Designing a minibinder against a Chromobacterium GDP-mannose pyrophosphatase

A leucine on a surface loop marks the middle of this binding site on GDP-mannose pyrophosphatase from Chromobacterium. To one side of it lie a glutamine, a glutamate and an arginine, and to the other a largely nonpolar stretch of helix.

Target sequence: MANAAWEVLDVSVEHANPWFQVWRRQVRLPDGSLIRYFSAQYDRSAVGVLALNAGKVLLVRQYRVLIDREVWAIPAGGVDAGEASLAAAGRELLEETGHAALVLQPLIAFYPTYGSSNQLFEIFLAEQTERRCEQIDGNEVLETGWFDGNEVMEMIARHEIPDSLSLVPLLLAMRQGLFG

Starting binder, 64 residues: MMTKEERREVLEEMLAGLQEKKFDAIDIYLDMLAKGEPYEDIKRQGNLAITYRKMIEEVERMLQ

Backbone model:
Amino acid sequence: MANAAWEVLDVSVEHANPWFQVWRRQVRLPDGSLIRYFSAQYDRSAVGVLALNAGKVLLVRQYRVLIDREVWAIPAGGVDAGEASLAAAGRELLEETGHAALVLQPLIAFYPTYGSSNQLFEIFLAEQTERRCEQIDGNEVLETGWFDGNEVMEMIARHEIPDSLSLVPLLLAMRQGLFG
Amino acid sequence: MMTKEERREVLEEMLAGLQEKKFDAIDIYLDMLAKGEPYEDIKRQGNLAITYRKMIEEVERMLQ
């Protein structure tokens, strides 16, 4: 059985920078009509780490220039070229908090805005951590803290954690009882 | 016939040795993670570090 499918006829790169590209696709719809479809395209995913210890989660406070705000979030960052996403998760946790994740496993993955981008978020669970160094990369991280589930819910209610990369795993962890 | 102070010294030496082993195991784990070693091998190495942490906690209780 042949499926009526969207047919990509042409792809051009409208803009490129070190972090993403803007693509334009010429697409034939199943009815034969043509559209142009624009998107932000990423070569690699971003990772986040839900680090839990004794019913508390490790969060970082950061300044986000694009929204001109300080926010709380889970440790997160981009996957480097040639790097496995599991390795990136461990690296980002260590760089941002000084903690090594001794048990690290996939938790959930999702596309935050697949109508306009192929960006993929991969979230890892770290249930056993060990402080390995005192240094925190101070350019991106202003402070770190351990918060229990009630504190996290209050921070969410106050809009202090406004990103999907953090909200999705935090709410999932609450639903699964991971805060105790 | 070990004195209380001699027992403390032995336990403190054991504690220092276990701390070194734990951090060595963590460093190996982090290297394996960065190199993309098989997941089960990475997991086994992380569990080794956890085992040393448990031994440290036991020695700490003995120092009470």
């Amino acid at each position: 059985m042949a499926n009526a499918a969207w047919e990509v006829l042409d792809v051009s790169v409208e803009h490129a920078n070190p972090w993403f590209q803007v693509w334009r696709r010429q697409v034939r719809l199943p009815d034969g009509s043509l559209i142009r479809y624009f998107s932000a395209q990423y070569d690699r995913s971003a990772v986040g780490v839900l680090a839990l210890n004794a019913g508390k989660v490790l969060l970082v406070r950061q300044y986000r220039v694009l929204i001109d705000r300080e926010v709380w979030a889970i440790p997160a960052g981009g996957v480097d070229a040639g790097e496995a996403s599991l390795a990136a998760a461990g690296r980002e946790l260590l760089e941002e908090t000084g903690h090594a994740a001794l048990v690290l496993q996939p938790l959930i993955a999702f596309y935050p805005t697949y109508g306009s981008s192929n960006q993929l978020f991969e979230i890892f669970l770290a249930e056993q951590t060990e402080r390995r160094c005192e240094q925190i990369d101070g350019n991106e991280v202003l402070e770190t803290g351990w918060f229990d589930g009630n504190e996290v819910m209050e921070m969410i209610a106050r809009h202090e954690i406004p990103d999907s990369l953090s909200l999705v795993p935090l709410l999932l962890a609450m639903r699964q009882g991971l805060f105790g | 016939m070990m004195t209380k102070e001699e027992r403390r010294e032995v336990l403190e030496e054991m504690l220092a040795g276990l701390q070194e082993k734990k951090f060595d195991a963590i460093d190996i784990y982090l290297d394996m993670l960065a190199k993309g070693e098989p997941y089960e091998d990475i997991k086994r190495q992380g569990n080794l570090a956890i085992t040393y942490r448990k031994m440290i906690e036991e020695v700490e209780r003995m120092l009470q």

All structures and binding effects described here come from computation, and none is measured at the bench.

That central target residue is Leu102. The binder surrounds it with Ile26 and Tyr29 from helix 1, and Ala49 and Ile50 from helix 2. Each variant is made from the best design so far, called the baseline, and is compared with it.

1. A34P places proline in helix 1, where the binder's Ala34 only grazes target Ala87. The edit is predicted to weaken binding and is not kept. Proline makes the same marginal contact, so the contacts do not explain the loss. Its rigid ring and missing backbone NH may disturb the helix.

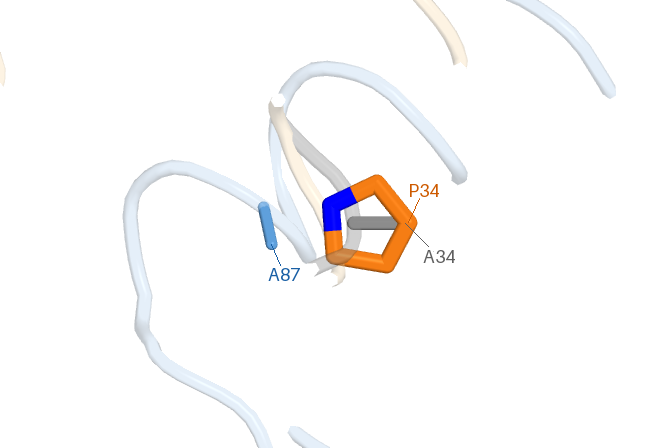
A34P is shown beside target Ala87, with the old side chain in gray, the new one in orange and the target in blue. In every panel, a dashed line is a polar contact in that particular model; the description keeps to bonds found in a majority of the models.

2. Y29L and R53I change both helices. Binder Tyr29 rests against target Ala101 and Leu102 and hydrogen-bonds to the Ala101 backbone. Binder Arg53 hydrogen-bonds to target Gln128 and the Thr129 backbone, and forms a salt bridge with Glu130. The variant is far inferior by the score and is discarded. No reliable bound arrangement emerges. Neither new side chain can make hydrogen bonds, but the loss cannot be assigned to either edit alone.

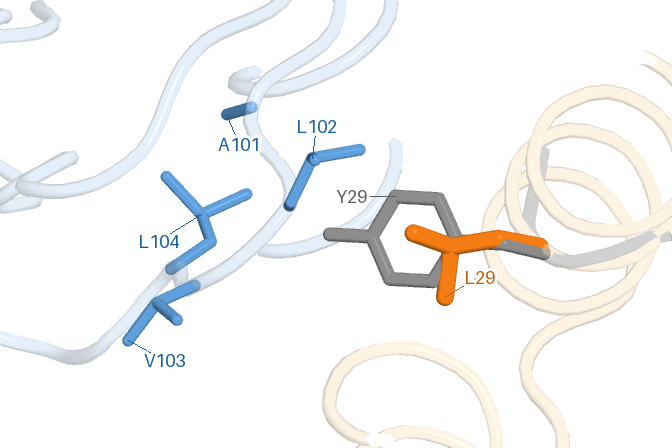
Y29L, superimposed on the earlier design's pose, is shown with target residues Ala101 through Leu104.

3. K22S shortens the binder's Lys22, a helix 1 residue that lies along target Glu130 and pairs with its charge. The modelled interaction gets much weaker, so lysine stays. The binder can no longer be placed with confidence, probably because serine has neither the length nor the charge to engage the glutamate.

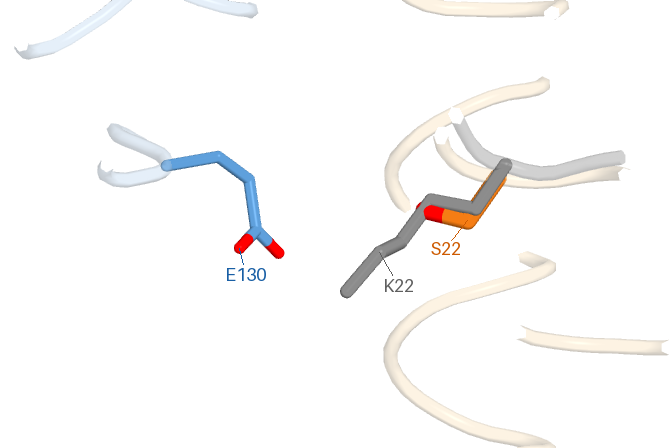
K22S is shown with target Glu130.

4. K22R and D27L alter two salt bridges from helix 1, those of binder Lys22 to target Glu130 and binder Asp27 to target Arg132. Together they are expected to reduce affinity sharply, and both are dropped. The complex is too uncertain to read contacts from. Leucine cannot pair with Arg132, and arginine may fit differently from lysine despite its matching charge, so either edit could be responsible.

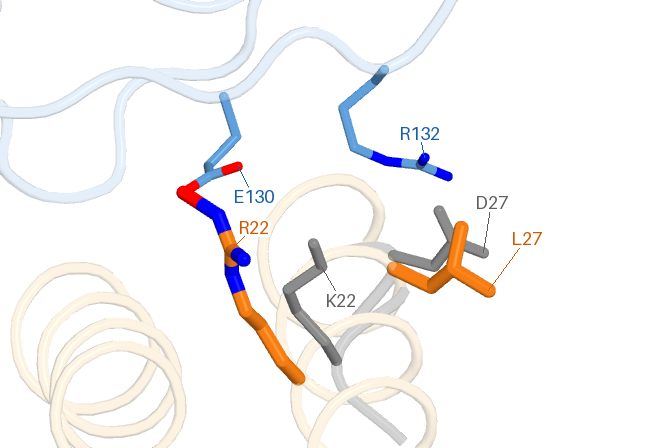
K22R and D27L are shown with target Glu130 and Arg132.

5. R53H puts histidine in place of the helix 2 arginine that reaches target Gln128, Thr129 and Glu130. This is predicted to be strongly deleterious, and the baseline holds. No dependable binding geometry is found. Histidine is shorter and mostly uncharged at neutral pH, so it probably cannot span the same partners.

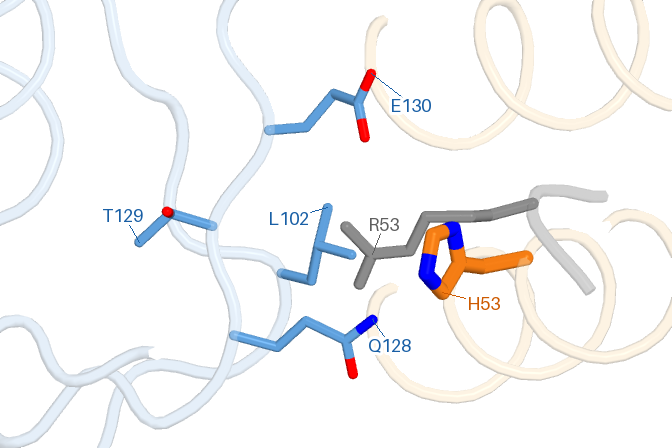
R53H is shown with target Leu102, Gln128, Thr129 and Glu130.

6. L33E introduces an acid in helix 1, where binder Leu33 nestles against Leu86 and Ala87 of the target helix. The edit is predicted to weaken binding greatly and is set aside. The binder's position becomes uncertain. A likely cause is the cost of stripping water from a carboxylate to hold it against nonpolar side chains.

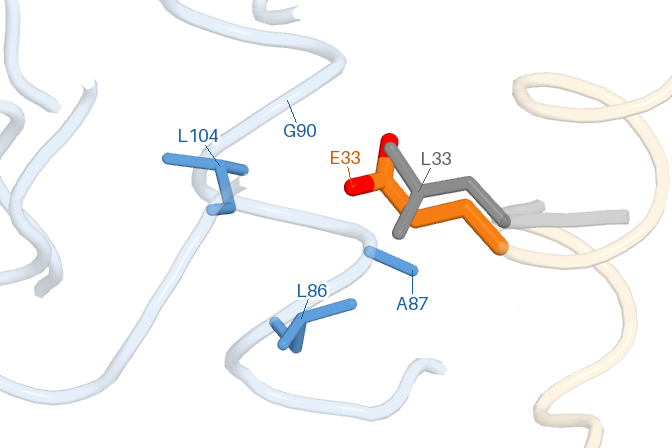
L33E is shown with target Leu86, Ala87, Gly90 and Leu104.

7. L33A trims the same leucine, the partner of target Leu86 and Ala87, to a methyl group. By the score this variant is far inferior, and leucine remains. It yields no trustworthy complex. Being nonpolar is apparently not enough here, as the side chain must also reach across to the target.

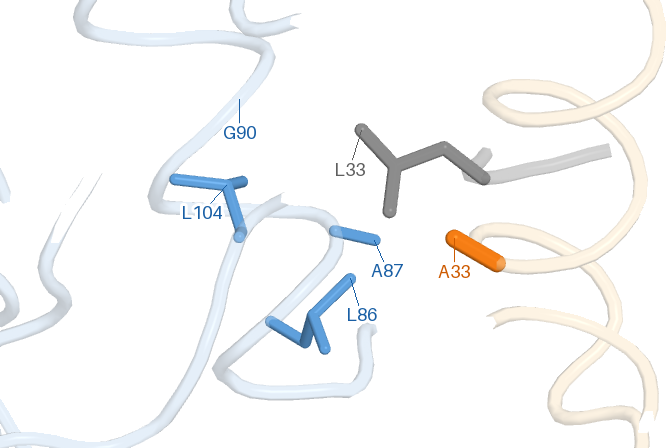
L33A is shown with target Leu86, Ala87, Gly90 and Leu104.

8. R53M exchanges binder Arg53, with its polar links to target Gln128, Thr129 and Glu130, for a long, uncharged side chain. The modelled interaction gets weaker, and the edit is not carried forward. Met53 only brushes target Leu102, Thr129 and Glu130, while binder Phe23 loses its packing against target Arg132. Length alone seems unable to replace arginine's charge and hydrogen-bond donors.

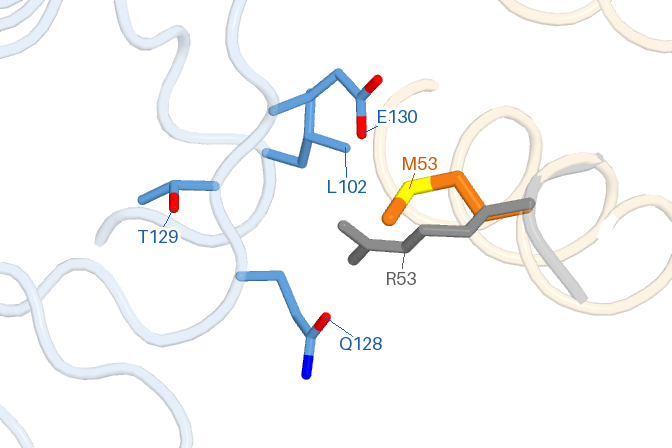
R53M is shown with target Leu102, Gln128, Thr129 and Glu130.

9. L33V and R53T put short, beta-branched residues in place of binder Leu33, which meets target Leu86 and Ala87, and binder Arg53, which engages target Gln128 through Glu130. The pair is expected to reduce affinity severely, leaving the baseline unchanged. No clear docking arrangement results. Both side chains may fall short of their partners, though this variant cannot separate their effects.

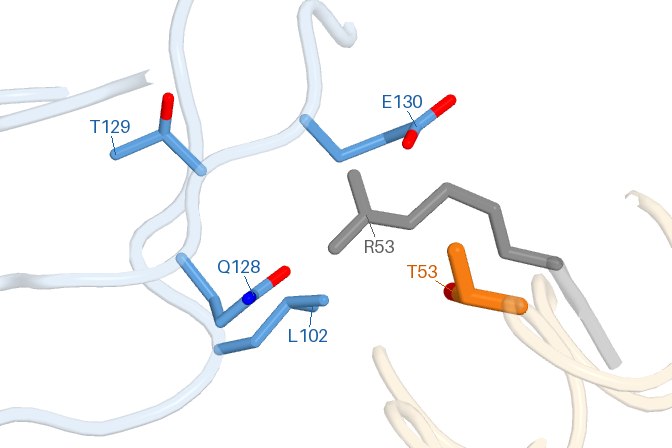
R53T is shown with target Leu102, Gln128, Thr129 and Glu130.

10. I50E adds a charge in helix 2, where binder Ile50 presses against target Leu102 and Gln128. The change is predicted to be highly deleterious, so isoleucine is retained. The new contacts cannot be established. Glutamate is presumably a poor cover for the central leucine, and it may also be repelled by target Glu130.

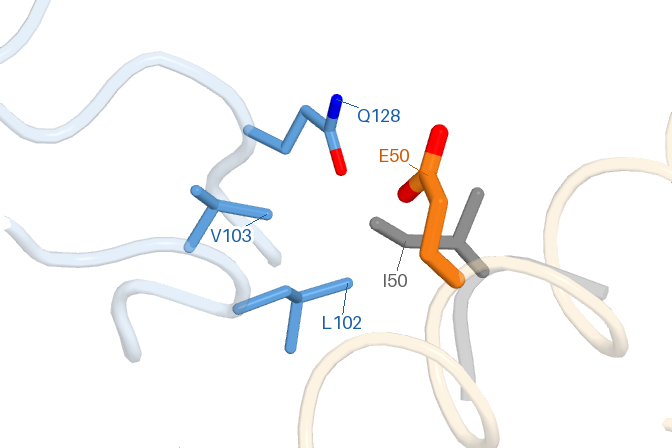
I50E is shown with target Leu102, Val103 and Gln128.

11. L33V now comes alone, shortening the binder leucine that touches target Leu86 and Ala87. The modelled interaction gets far weaker, and the baseline stands. The binder again lacks a convincing placement, even with its Arg53 intact. Valine is just one carbon smaller, but it branches closer to the backbone and is less suited to helices, and either feature could matter.

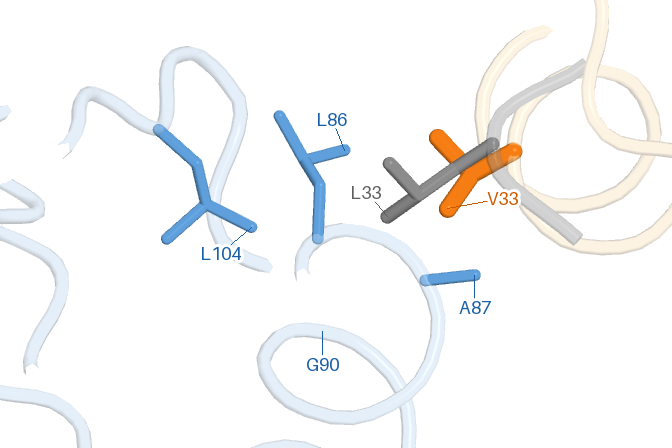
L33V is shown with target Leu86, Ala87, Gly90 and Leu104.

12. F23D and L30Y both lie in helix 1, where binder Phe23 leans on target Arg132 and binder Leu30 on target Ala100. This variant is superior by the score and becomes the baseline. Asp23 scarcely reaches Arg132. Tyr30, however, lies against target Gly90, Leu94 and Ala100, and hydrogen-bonds to the backbones of Gly90 and Ala101. Its ring and hydroxyl thus link the target's helix and strand, a plausible source of the gain, although neither edit is tested alone.

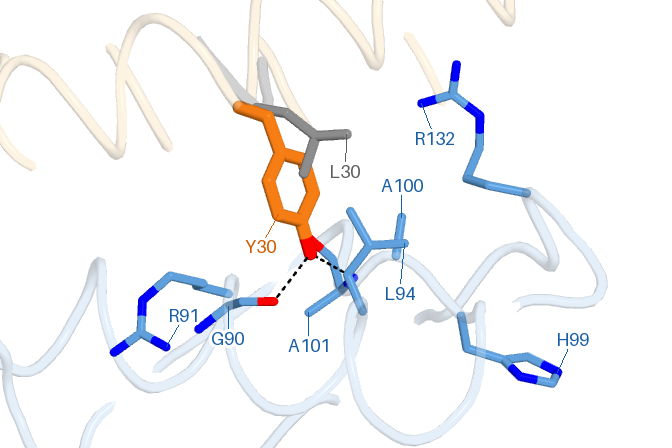
L30Y is shown with target residues including Gly90, Leu94, Ala100 and Ala101.

13. D27E and N47Q each lengthen a binder side chain by one methylene. Asp27 forms the salt bridge to target Arg132, and Asn47 in helix 2 has only a glancing contact with target Val103. The combination is predicted to be about neutral and is not adopted. Glu27 keeps the bridge, binder Asp23 gains one to the same arginine, and Gln47 makes no consistent contact. Either acid appears able to serve at position 27, and the added bridge brings no evident net benefit.

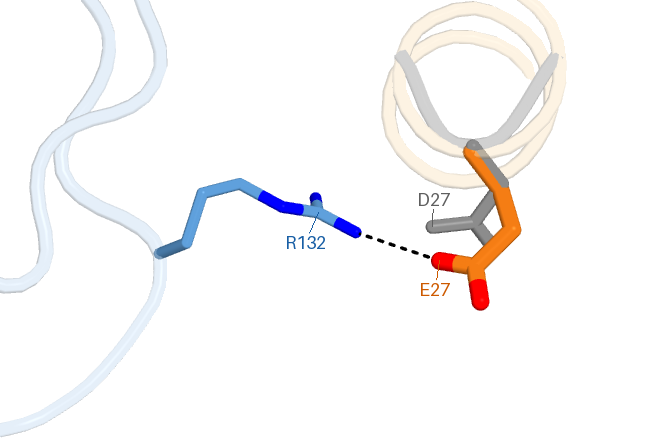
D27E is shown with target Arg132.

14. Y29I replaces the binder tyrosine that covers target Ala101 and Leu102 and hydrogen-bonds to the Ala101 backbone. The edit is predicted to strengthen binding and joins the baseline. Ile29 retains only the packing against Leu102, so the contacts alone do not explain the gain. With binder Tyr30 now bonding to Ala101, a compact aliphatic neighbour may fit better than another ring. The earlier leucine at this position comes with R53I and without Tyr30, so it offers no direct comparison.

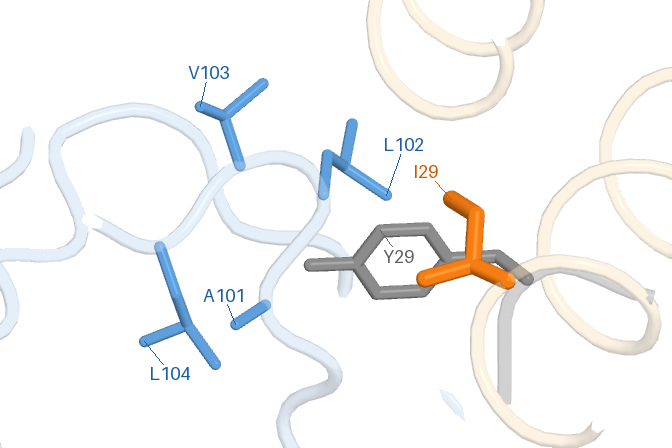
Y29I is shown with target Ala101, Leu102, Val103 and Leu104.

15. L33M substitutes an unbranched side chain for binder Leu33, opposite target Leu86 and Ala87. It is expected to enhance affinity and is carried forward. Met33 contacts the same residues, so no new partner accounts for the improvement. Its length and flexibility may allow a closer fit, which agrees with the losses for the shorter alanine and valine and the charged glutamate.

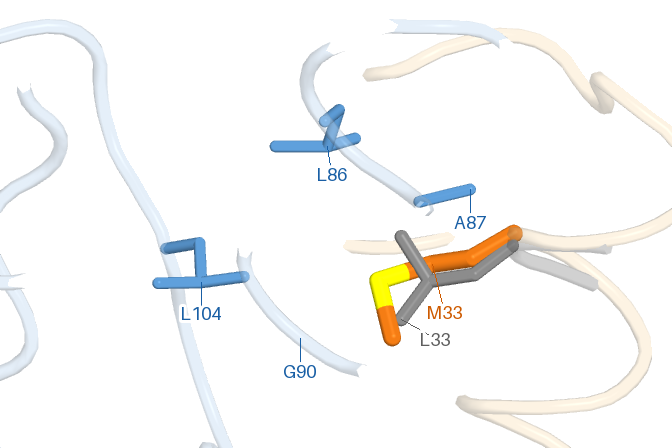
L33M is shown with target Leu86, Ala87, Gly90 and Leu104.

The best design overall carries F23D, Y29I, L30Y and L33M. It is far superior to the starting binder by the score, and its interface is predicted with confidence.

Final binder: MMTKEERREVLEEMLAGLQEKKDDAIDIIYDMMAKGEPYEDIKRQGNLAITYRKMIEEVERMLQ

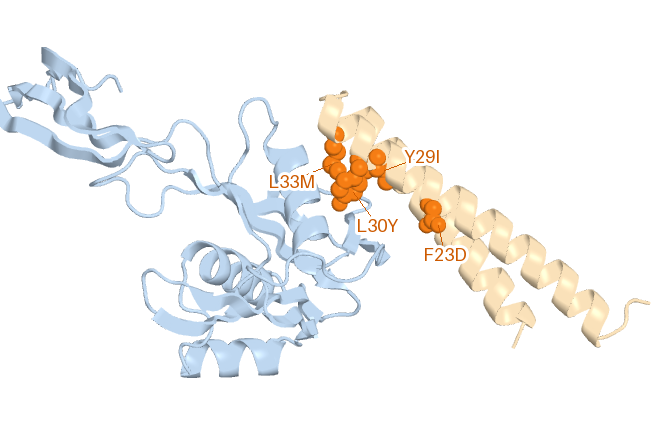
The final complex is shown with the target in pale blue, the binder in pale orange and the side chains that differ from the start as orange spheres.

For this target, the predictions favor a nonpolar collar around its Leu102, supplied by binder Ile26, Ile29, Ala49 and Ile50. Against the target helix they favor a long hydrophobic side chain at binder position 33, with methionine ahead of leucine. Tyrosine at position 30 combines packing with hydrogen bonds to the target backbone, though its benefit is seen only together with F23D. Binder Tyr39 also touches target Leu86 and bonds to the Leu104 backbone, but like Ile26 and Ala49 it is never varied.

On the polar side, the predictions favor complementary charges: binder Lys22 and Arg53 for target Glu130, and an acid at binder position 27 for target Arg132. Arg53 also supplies hydrogen bonds to target Gln128 and Thr129, and no replacement tried matches it. The binder changes to avoid, on this computed evidence, are removing the positive charge at 22 or 53, placing an acid at 33 or 50, shortening the side chain at 33, and putting proline at 34.